Q: The target is an SKP1-like protein from Solanum, possibly a single domain of it: MSSSTKLLTLKTCDGKEFVLDESIAVRSQTIKNMVEDDCVSNVIPLPNVHSKTMTKVIEYWKKHSEEDVSKDMLLEFDKAFVKVHHSILHALILAANFLNNKEILDIMCQEVANRIKGSPQEIRKEFDIKNDITSEEEEAIRKENAWAFE

The starting design is an 83-residue minibinder: SEEEEERDDRFYKANAKLFLKLLEKAEKNAETDEDIELLRDFLEDLLKRIRKLGKELGISEEVIRDLERLFRREFRRFVRRRR

Predicted structure:
């Protein structure tokens, strides 16, 4: 049972359309900005998100938008949500980054960190990481990317 | 065009921010050479996906290469700090 609110249609890169409440979709700051601009139709294209990825994102949004869900239930949901194949983990990270969905991005990036510690040890190709950077180079990177260091 | 320049800028900033967040989250957990290799593999796959996505979105090659240079430079600095 939902209250009457405005509906949005999200169209993924593979052409699938998802219809959902605007109130759920604005958990994405990217979508919120598009809605507030009032210059778009009900159909919001997501050219960089596949439908399978969008399905999982919408599952997250709906769960975290449910009334009367306890914090413990949300913690259990989030724990299960991040337990996906690494290729899906990549897709979710990129989708959450595009959608500027801080909640999803934070838990997915934390899962990457967690897997590093507990993952099976596999020897992949080594990369040459002998190049040093100087303090001047580091400061230039920080200057050029100041927004990312805030 | 102005729209293309803004799109390129948003693409660069969003993905640079993502990479730095991933390194920040991984800082304590990337302790052994094996941990670092796993992180490298994950990040290189992510970078490959970002390049493909940038091409599909029409992001300029120069911006994609600048982002890749940032990724690799910051990762090398990250590894050096752990030693």
């Amino acid at each position: 049972m939902s209250s009457s609110t405005k509906l949005l249609t999200l169209k993924t890169c593979d052409g699938k359309e998802f219809v959902l409440d605007e109130s759920i979709a604005v958990r994405s700051q990217t979508i919120k900005n598009m809605v507030e601009d009032d210059c778009v139709s009900n159909v919001i294209p997501l050219p960089n998100v596949h439908s399978k990825t969008m399905t999982k994102v919408i599952e997250y949004w709906k769960k975290h938008s449910e009334e009367d869900v306890s914090k413990d239930m949300l913690l259990e949901f989030d724990k299960a949500f991040v337990k996906v194949h690494h290729s899906i983990l990549h897709a979710l990270i990129l989708a959450a980054n595009f959608l500027n969905n801080k909640e999803i991005l934070d838990i997915m990036c934390q899962e990457v960190a967690n897997r590093i510690k507990g993952s099976p040890q596999e020897i992949r190709k080594e990369f040459d990481i002998k190049n040093d950077i100087t303090s001047e180079e580091e400061e230039a990177i920080r200057k050029e990317n100041a927004w990312a260091f805030e | 065009s102005e729209e293309e320049e803004e799109r390129d800028d948003r693409f660069y900033k969003a993905n640079a921010k993502l990479f730095l967040k991933l390194l920040e989250k991984a800082e304590k957990n990337a302790e052994t050479d094996e941990d670092i290799e796993l992180l490298r593999d994950f990040l290189e796959d992510l970078l490959k996906r970002i390049r493909k996505l940038g091409k599909e979105l029409g992001i300029s090659e120069e911006v994609i290469r600048d982002l890749e240079r940032l990724f690799r430079r910051e990762f090398r600095r990250f590894v050096r700090r752990r030693r």

Where do they meet?

A: The binder's first two helices lie across a mostly helical target surface. Target Leu89, Ile93, Leu94, Leu105, Cys109, Val112 and Ile116 offer hydrophobic contact, with polar Asn48, His90, Asn97, Asp106, Gln110 and Lys117 around them. All structures and binding outcomes here are computed, not measured. Each round changes the binder and is compared with the reference, the best design so far.

Q: Would Ala30Met be a predicted gain or loss for binding?

A: A large loss. In the loop after the binder's first helix, methionine rests against target Ile116, which alanine only grazes. But the binder moves: its Phe42 leaves target Leu89 and Ile93, and its Asn29 loses a hydrogen bond to target Ala113. The extra bulk may cost more centrally than it earns at the edge.

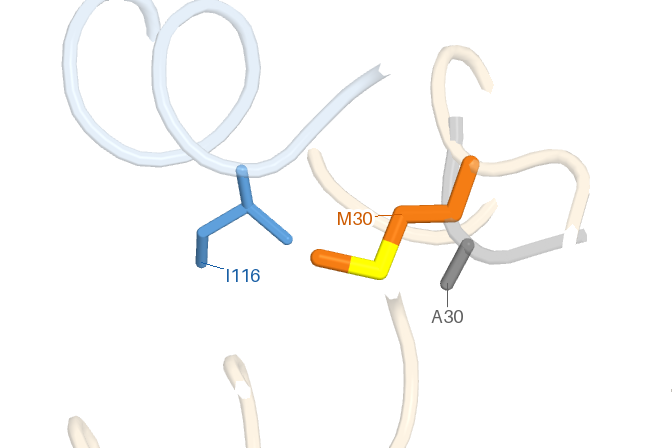
Ala30Met beside target Ile116, with the old side chain gray, the new one orange and target residues blue. Dashes in these pictures mark polar contacts in a single prediction; the text goes by what most predictions agree on, which may be fewer bonds.

Q: Does Leu53Glu gain or lose predicted affinity?

A: It gains. Leucine on the binder's second helix only leans on target loop residue Asn48, whereas glutamate also hydrogen bonds to it, probably suiting that polar neighbor better. The binder resettles, adding a hydrogen bond from its Lys25 to target Gln110 and losing the salt bridge from its Glu31 to target Lys117. This becomes the reference.

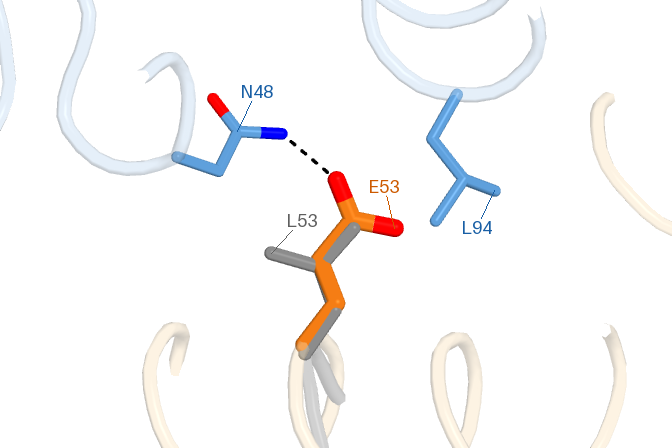
Leu53Glu with target Asn48 and Leu94.

Q: How does Leu18Ile change the expected affinity?

A: It probably lowers it sharply. Leu18, on the first helix, sits against target Ile93 and Asn97; with isoleucine, no reliable bound arrangement emerges. The two are the same size but branch differently, suggesting that shape matters here.

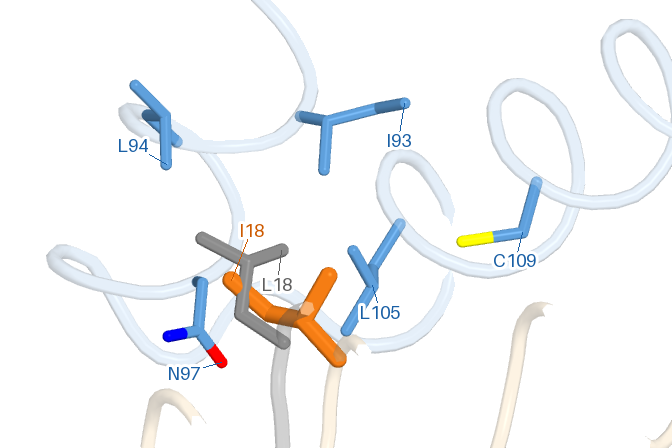
Leu18Ile with target Ile93, Leu94 and Asn97.

Q: And would Leu18Tyr be a gain or a loss?

A: A large predicted loss, again without a dependable model of the complex. The space by target Ile93 and Asn97 seems fitted to leucine, accepting neither its isomer nor a larger ring.

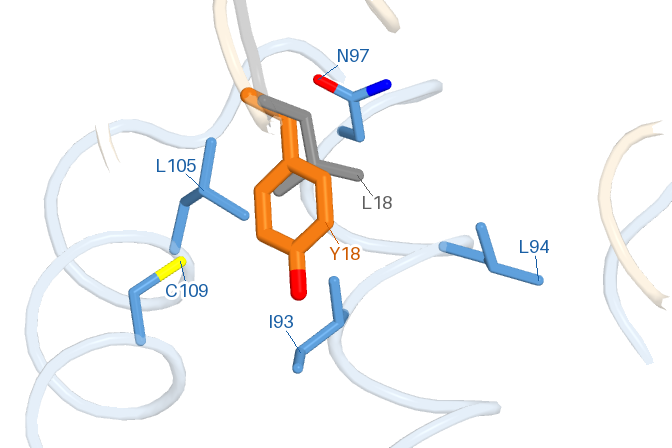
Leu18Tyr with target Ile93, Leu94 and Asn97.

Q: Explain whether Ala14Gln with Phe42Lys gains or loses affinity.

A: It loses heavily in the prediction. Phe42, on the second helix, nestles among target Leu89, His90, Ile93 and Val112, while lysine just brushes His90 and Val112. On the first helix, Gln14 makes only glancing contacts around target Asn97. Replacing a ring with a charge in a hydrophobic patch is the likelier cause, though the changes are not separated.

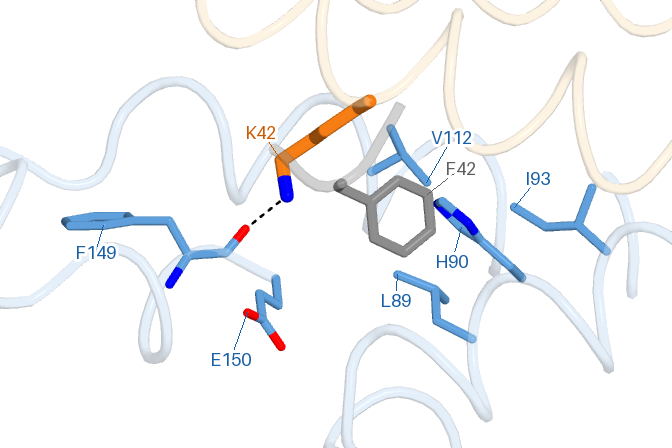
Phe42Lys with target Leu89, His90, Ile93 and Val112.

Q: How does Asn29Tyr with Thr32Glu affect binding?

A: It is predicted to weaken it greatly. At the end of the first helix, tyrosine stays against target Ala113 and Lys117 but trades asparagine's hydrogen bond to the Ala113 backbone for one to target Gln110. Loop position 32 has no lasting target contact either way. The contacts do not explain so large a drop.

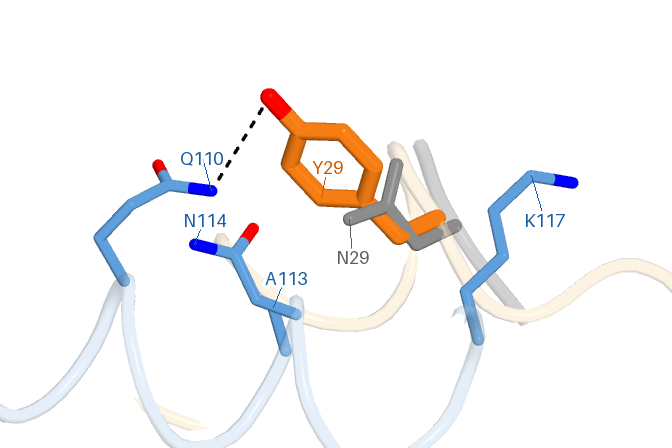
Asn29Tyr with target Gln110, Ala113 and Lys117.

Q: Would Glu37Arg with Leu57Tyr be a gain or a loss?

A: A large computed loss. Both are on the second helix. Tyr57 keeps leucine's contacts with target Pro47 and Asn48 and adds a hydrogen bond to Asn48, but Arg37 brings positive charge near target Arg124. The binder also slides, its Phe42 exchanging target Leu89 for His86. Repulsion or the added bulk could be responsible.

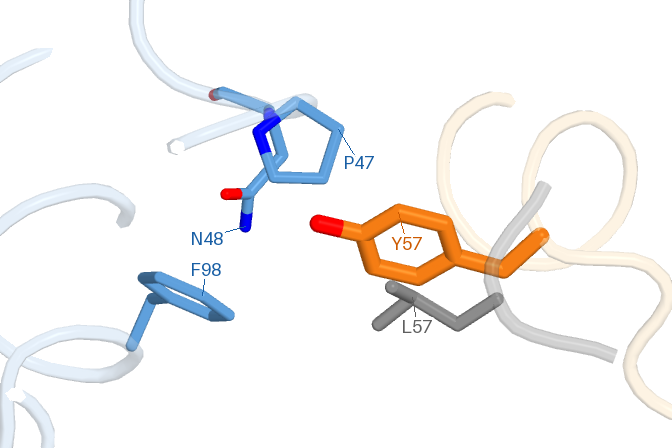
Leu57Tyr with target Pro47, Asn48 and Phe98.

Q: Does Glu31Asp gain or lose affinity against the reference?

A: It is expected to lose. The shorter loop residue forms a salt bridge with target Lys117, which Glu31 lacks in the reference. However, the binder repositions and its Lys25 no longer hydrogen bonds to target Gln110, so the bridge may not repay the rearrangement.

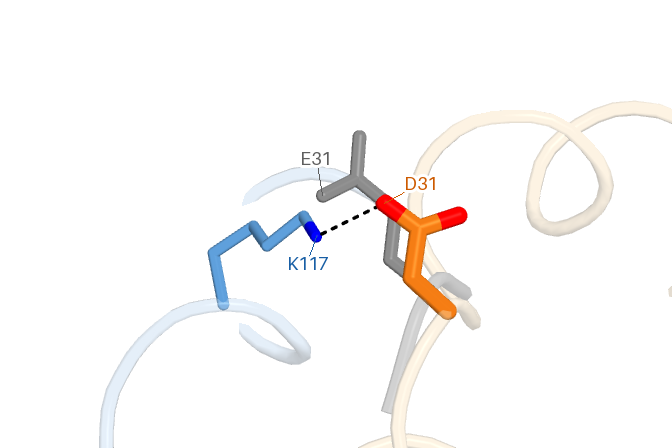
Glu31Asp with target Lys117.

Q: How does Leu22Trp with Phe42His change predicted affinity?

A: It probably lowers it drastically, and the binder cannot be placed with confidence. Leu22, on the first helix, normally meets target Cys109 and Val112. Tryptophan may crowd them, while histidine is smaller and more polar than the phenylalanine serving the patch around target Ile93. Either could be to blame.

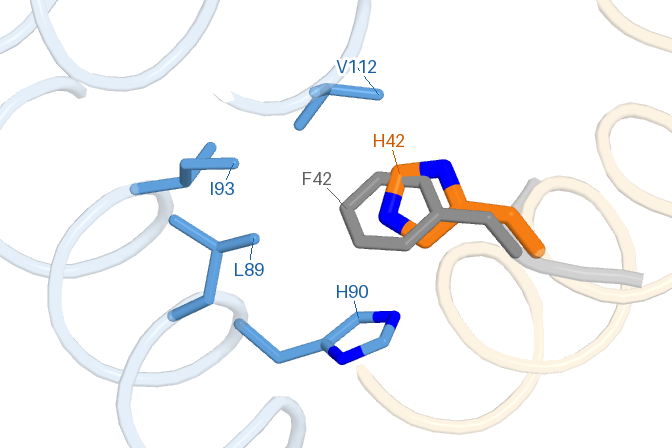
Phe42His with target Leu89, His90, Ile93 and Val112.

Q: Would Asn29Glu be a gain or a loss?

A: Neither, by prediction, so the reference stays. Glutamate gives up the hydrogen bond to the target's Ala113 backbone, forming one to Gln110 and a salt bridge with Lys117. Such exposed pairings compete with water and may add little, and asparagine's own bond appears dispensable.

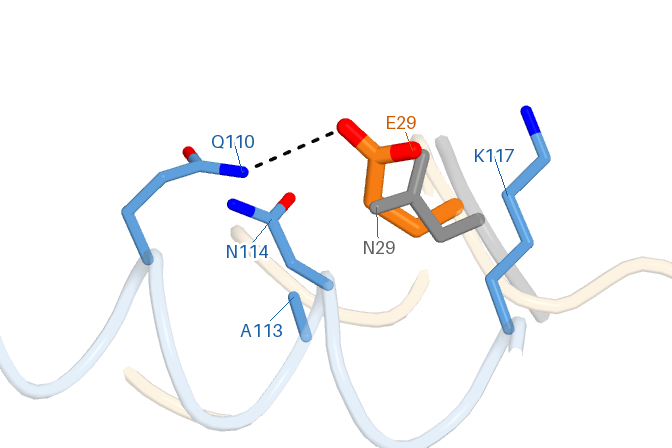
Asn29Glu with target Gln110, Ala113 and Lys117.

Q: Explain whether Glu31Lys with Leu38Asp gains or loses affinity.

A: It loses a great deal of modelled affinity. Lys31 puts like charge near target Lys117, and the binder sits differently. Position 38 has no stable target contact before or after, but aspartate is a poor helix former and could unsettle the second helix. Their shares are unknown.

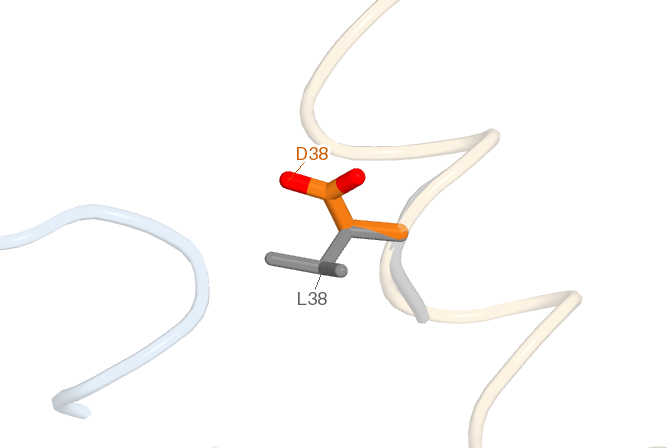
Leu38Asp, with no target residue near enough to draw.

Q: How does Asn15Thr change affinity?

A: The prediction lowers it steeply. Asn15, on the first helix, hydrogen bonds to target Asn97, which the shorter threonine hardly reaches. The bond from binder Lys25 to target Gln110 also disappears. Asparagine's amide seems to provide a well-matched anchor.

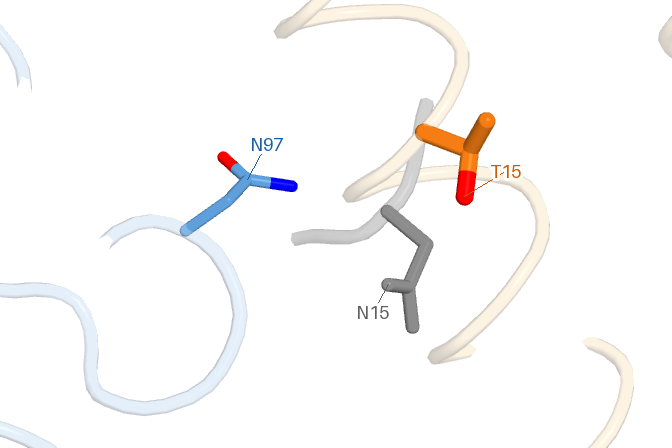
Asn15Thr with target Asn97.

Q: Would Asn15Asp with Thr32Ile be a gain or a loss?

A: A large predicted loss, with no trustworthy bound arrangement. Aspartate keeps asparagine's shape but adds charge and cannot donate a side-chain hydrogen bond to target Asn97. That fits a need for the amide, although Ile32, at a position previously clear of the target, may contribute.

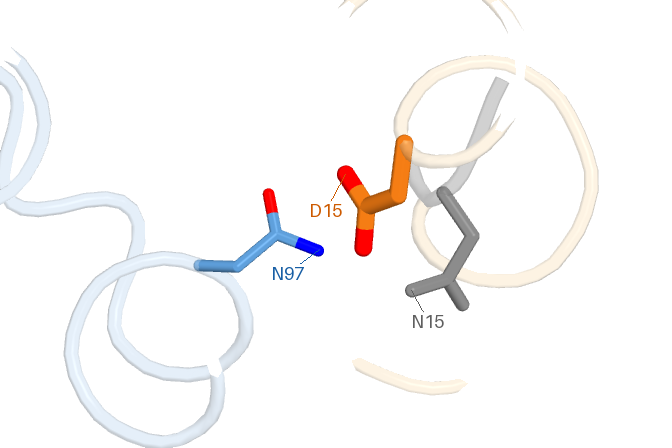
Asn15Asp with target Asn97.

Q: Does Leu22Tyr with Arg49Gln gain or lose affinity?

A: It loses severely in the computation, and where the binder sits becomes uncertain. Tyrosine is another large ring where leucine meets target Cys109 and Val112. On the second helix, glutamine shortens and neutralizes a side chain that lies along target His90 and Leu94. Neither change is tested alone.

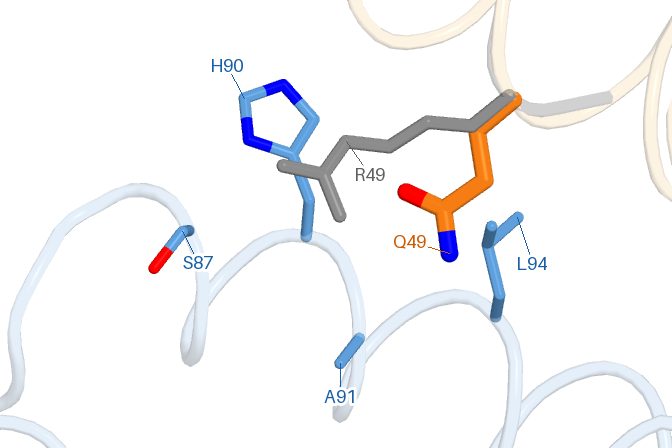
Arg49Gln with target Ser87, His90, Ala91 and Leu94.

Q: How does Leu38Asp with Arg49Lys affect expected binding?

A: It probably weakens it greatly. Lysine retains arginine's contacts with target His90 and Leu94, and Asp38 stays clear of the target, so the contacts say little, though the binder shifts. Both pairs containing Leu38Asp fare badly, which casts suspicion on it without clearing Lys49.

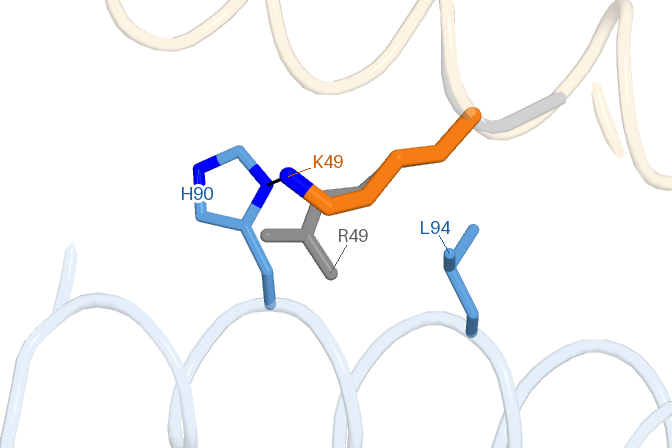
Arg49Lys with target His90 and Leu94.

Q: Would Ala26Tyr be a gain or a loss?

A: A large predicted loss. Ala26, on the first helix, lightly touches target Ala113 and Ile116, and tyrosine leaves no convincing model of the complex. Alanine's smallness probably lets the helices approach closely.

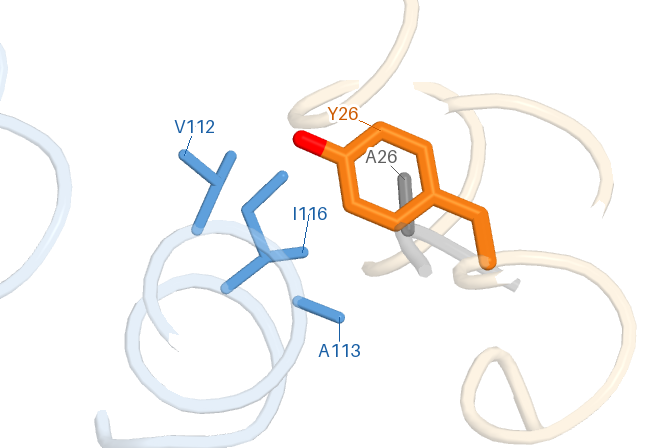
Ala26Tyr with target Val112, Ala113 and Ile116.

Q: Explain whether Lys21Leu with Asn29Ala gains or loses affinity.

A: It gains predicted affinity and becomes the reference. On the first helix, Leu21 gives up lysine's salt bridge with target Asp106 but stays against Leu105 and Cys109, plausibly a better match for those nonpolar residues. Ala29 drops the hydrogen bond to the target backbone yet still meets Ala113 and Lys117, and alanine favors helices. The credit belongs to the pair.

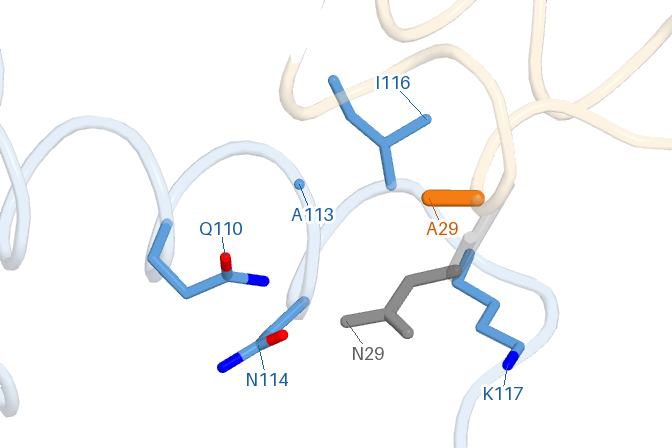
Asn29Ala with target Ala113, Ile116 and Lys117.

Q: How does Ser60Thr change affinity?

A: It probably leaves it unchanged, and is not kept. Neither residue engages the target from this loop. New modelled contacts elsewhere, binder Leu38 with target Arg124 and a hydrogen bond from binder Asp45 to target His90, bring no evident benefit.

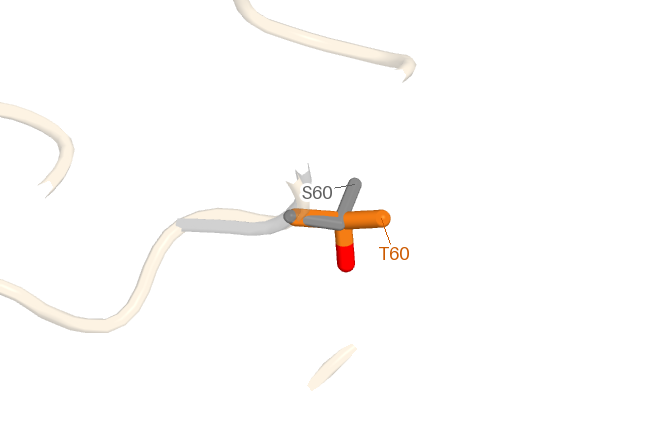
Ser60Thr, with no target residue near enough to draw.

Q: Would Asp45Glu with Phe71Arg be a gain or a loss?

A: Neither in the prediction, so the reference stands. On the second helix, glutamate rests against target His90 as aspartate does, and position 71, on the third, stays clear of the target. Binder Lys52 gains a salt bridge with target Glu150 while binder Asp35 leaves target Ile116, perhaps an even trade.

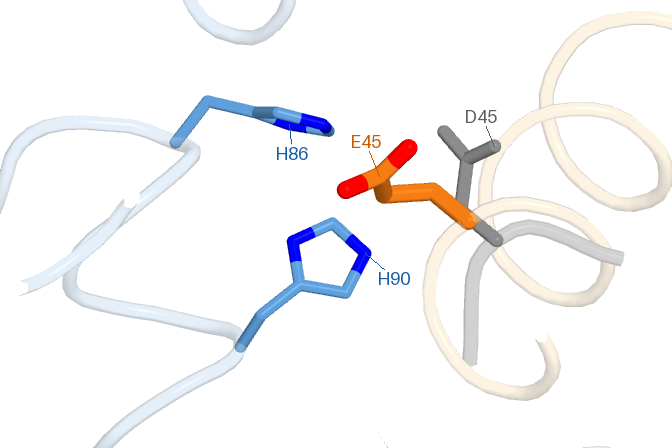
Asp45Glu with target His86 and His90.

Q: Which design is best overall?

A: The one carrying Lys21Leu, Asn29Ala and Leu53Glu, predicted to bind far better than the start, with a confidently modelled interface: SEEEEERDDRFYKANAKLFLLLLEKAEKAAETDEDIELLRDFLEDLLKRIRKEGKELGISEEVIRDLERLFRREFRRFVRRRR

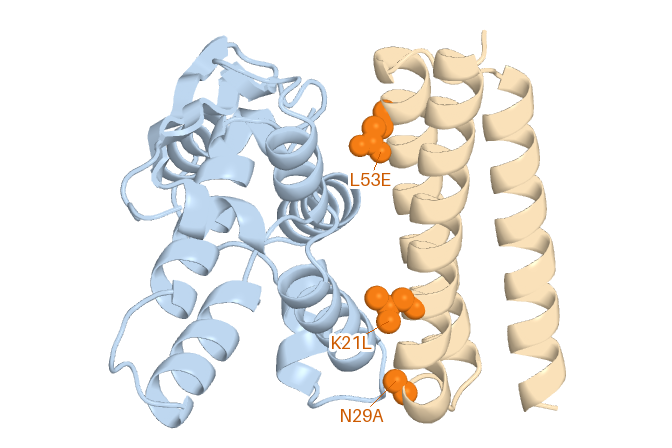
The final complex, with the target pale blue, the binder pale orange and the side chains that differ from the start as orange spheres.

Q: What does this target want from a binder?

A: The predictions favor a closely fitted hydrophobic center. Binder Leu18 belongs against target Ile93, and binder Asn15 supplies an amide for target Asn97; single changes support both. Binder Leu22 meets target Cys109 and Val112, Phe42 fills the patch around Leu89, His90 and Ile93, and Arg49 lies along His90 and Leu94. These also look worth keeping, though they change only in pairs.

Around that center, the predictions favor glutamate at binder position 53 to hydrogen bond with target Asn48, and leucine at 21, facing target Leu105 and Cys109, together with alanine at 29.

They disfavor bulk at binder positions 26 and 30, near target Ile116, and reshaping Leu18. Less certainly, they argue against large rings at 22, polar residues at 42, aspartate at 38, and positive charge near target Lys117 or Arg124. An extra salt bridge at the rim does not by itself promise better predicted binding.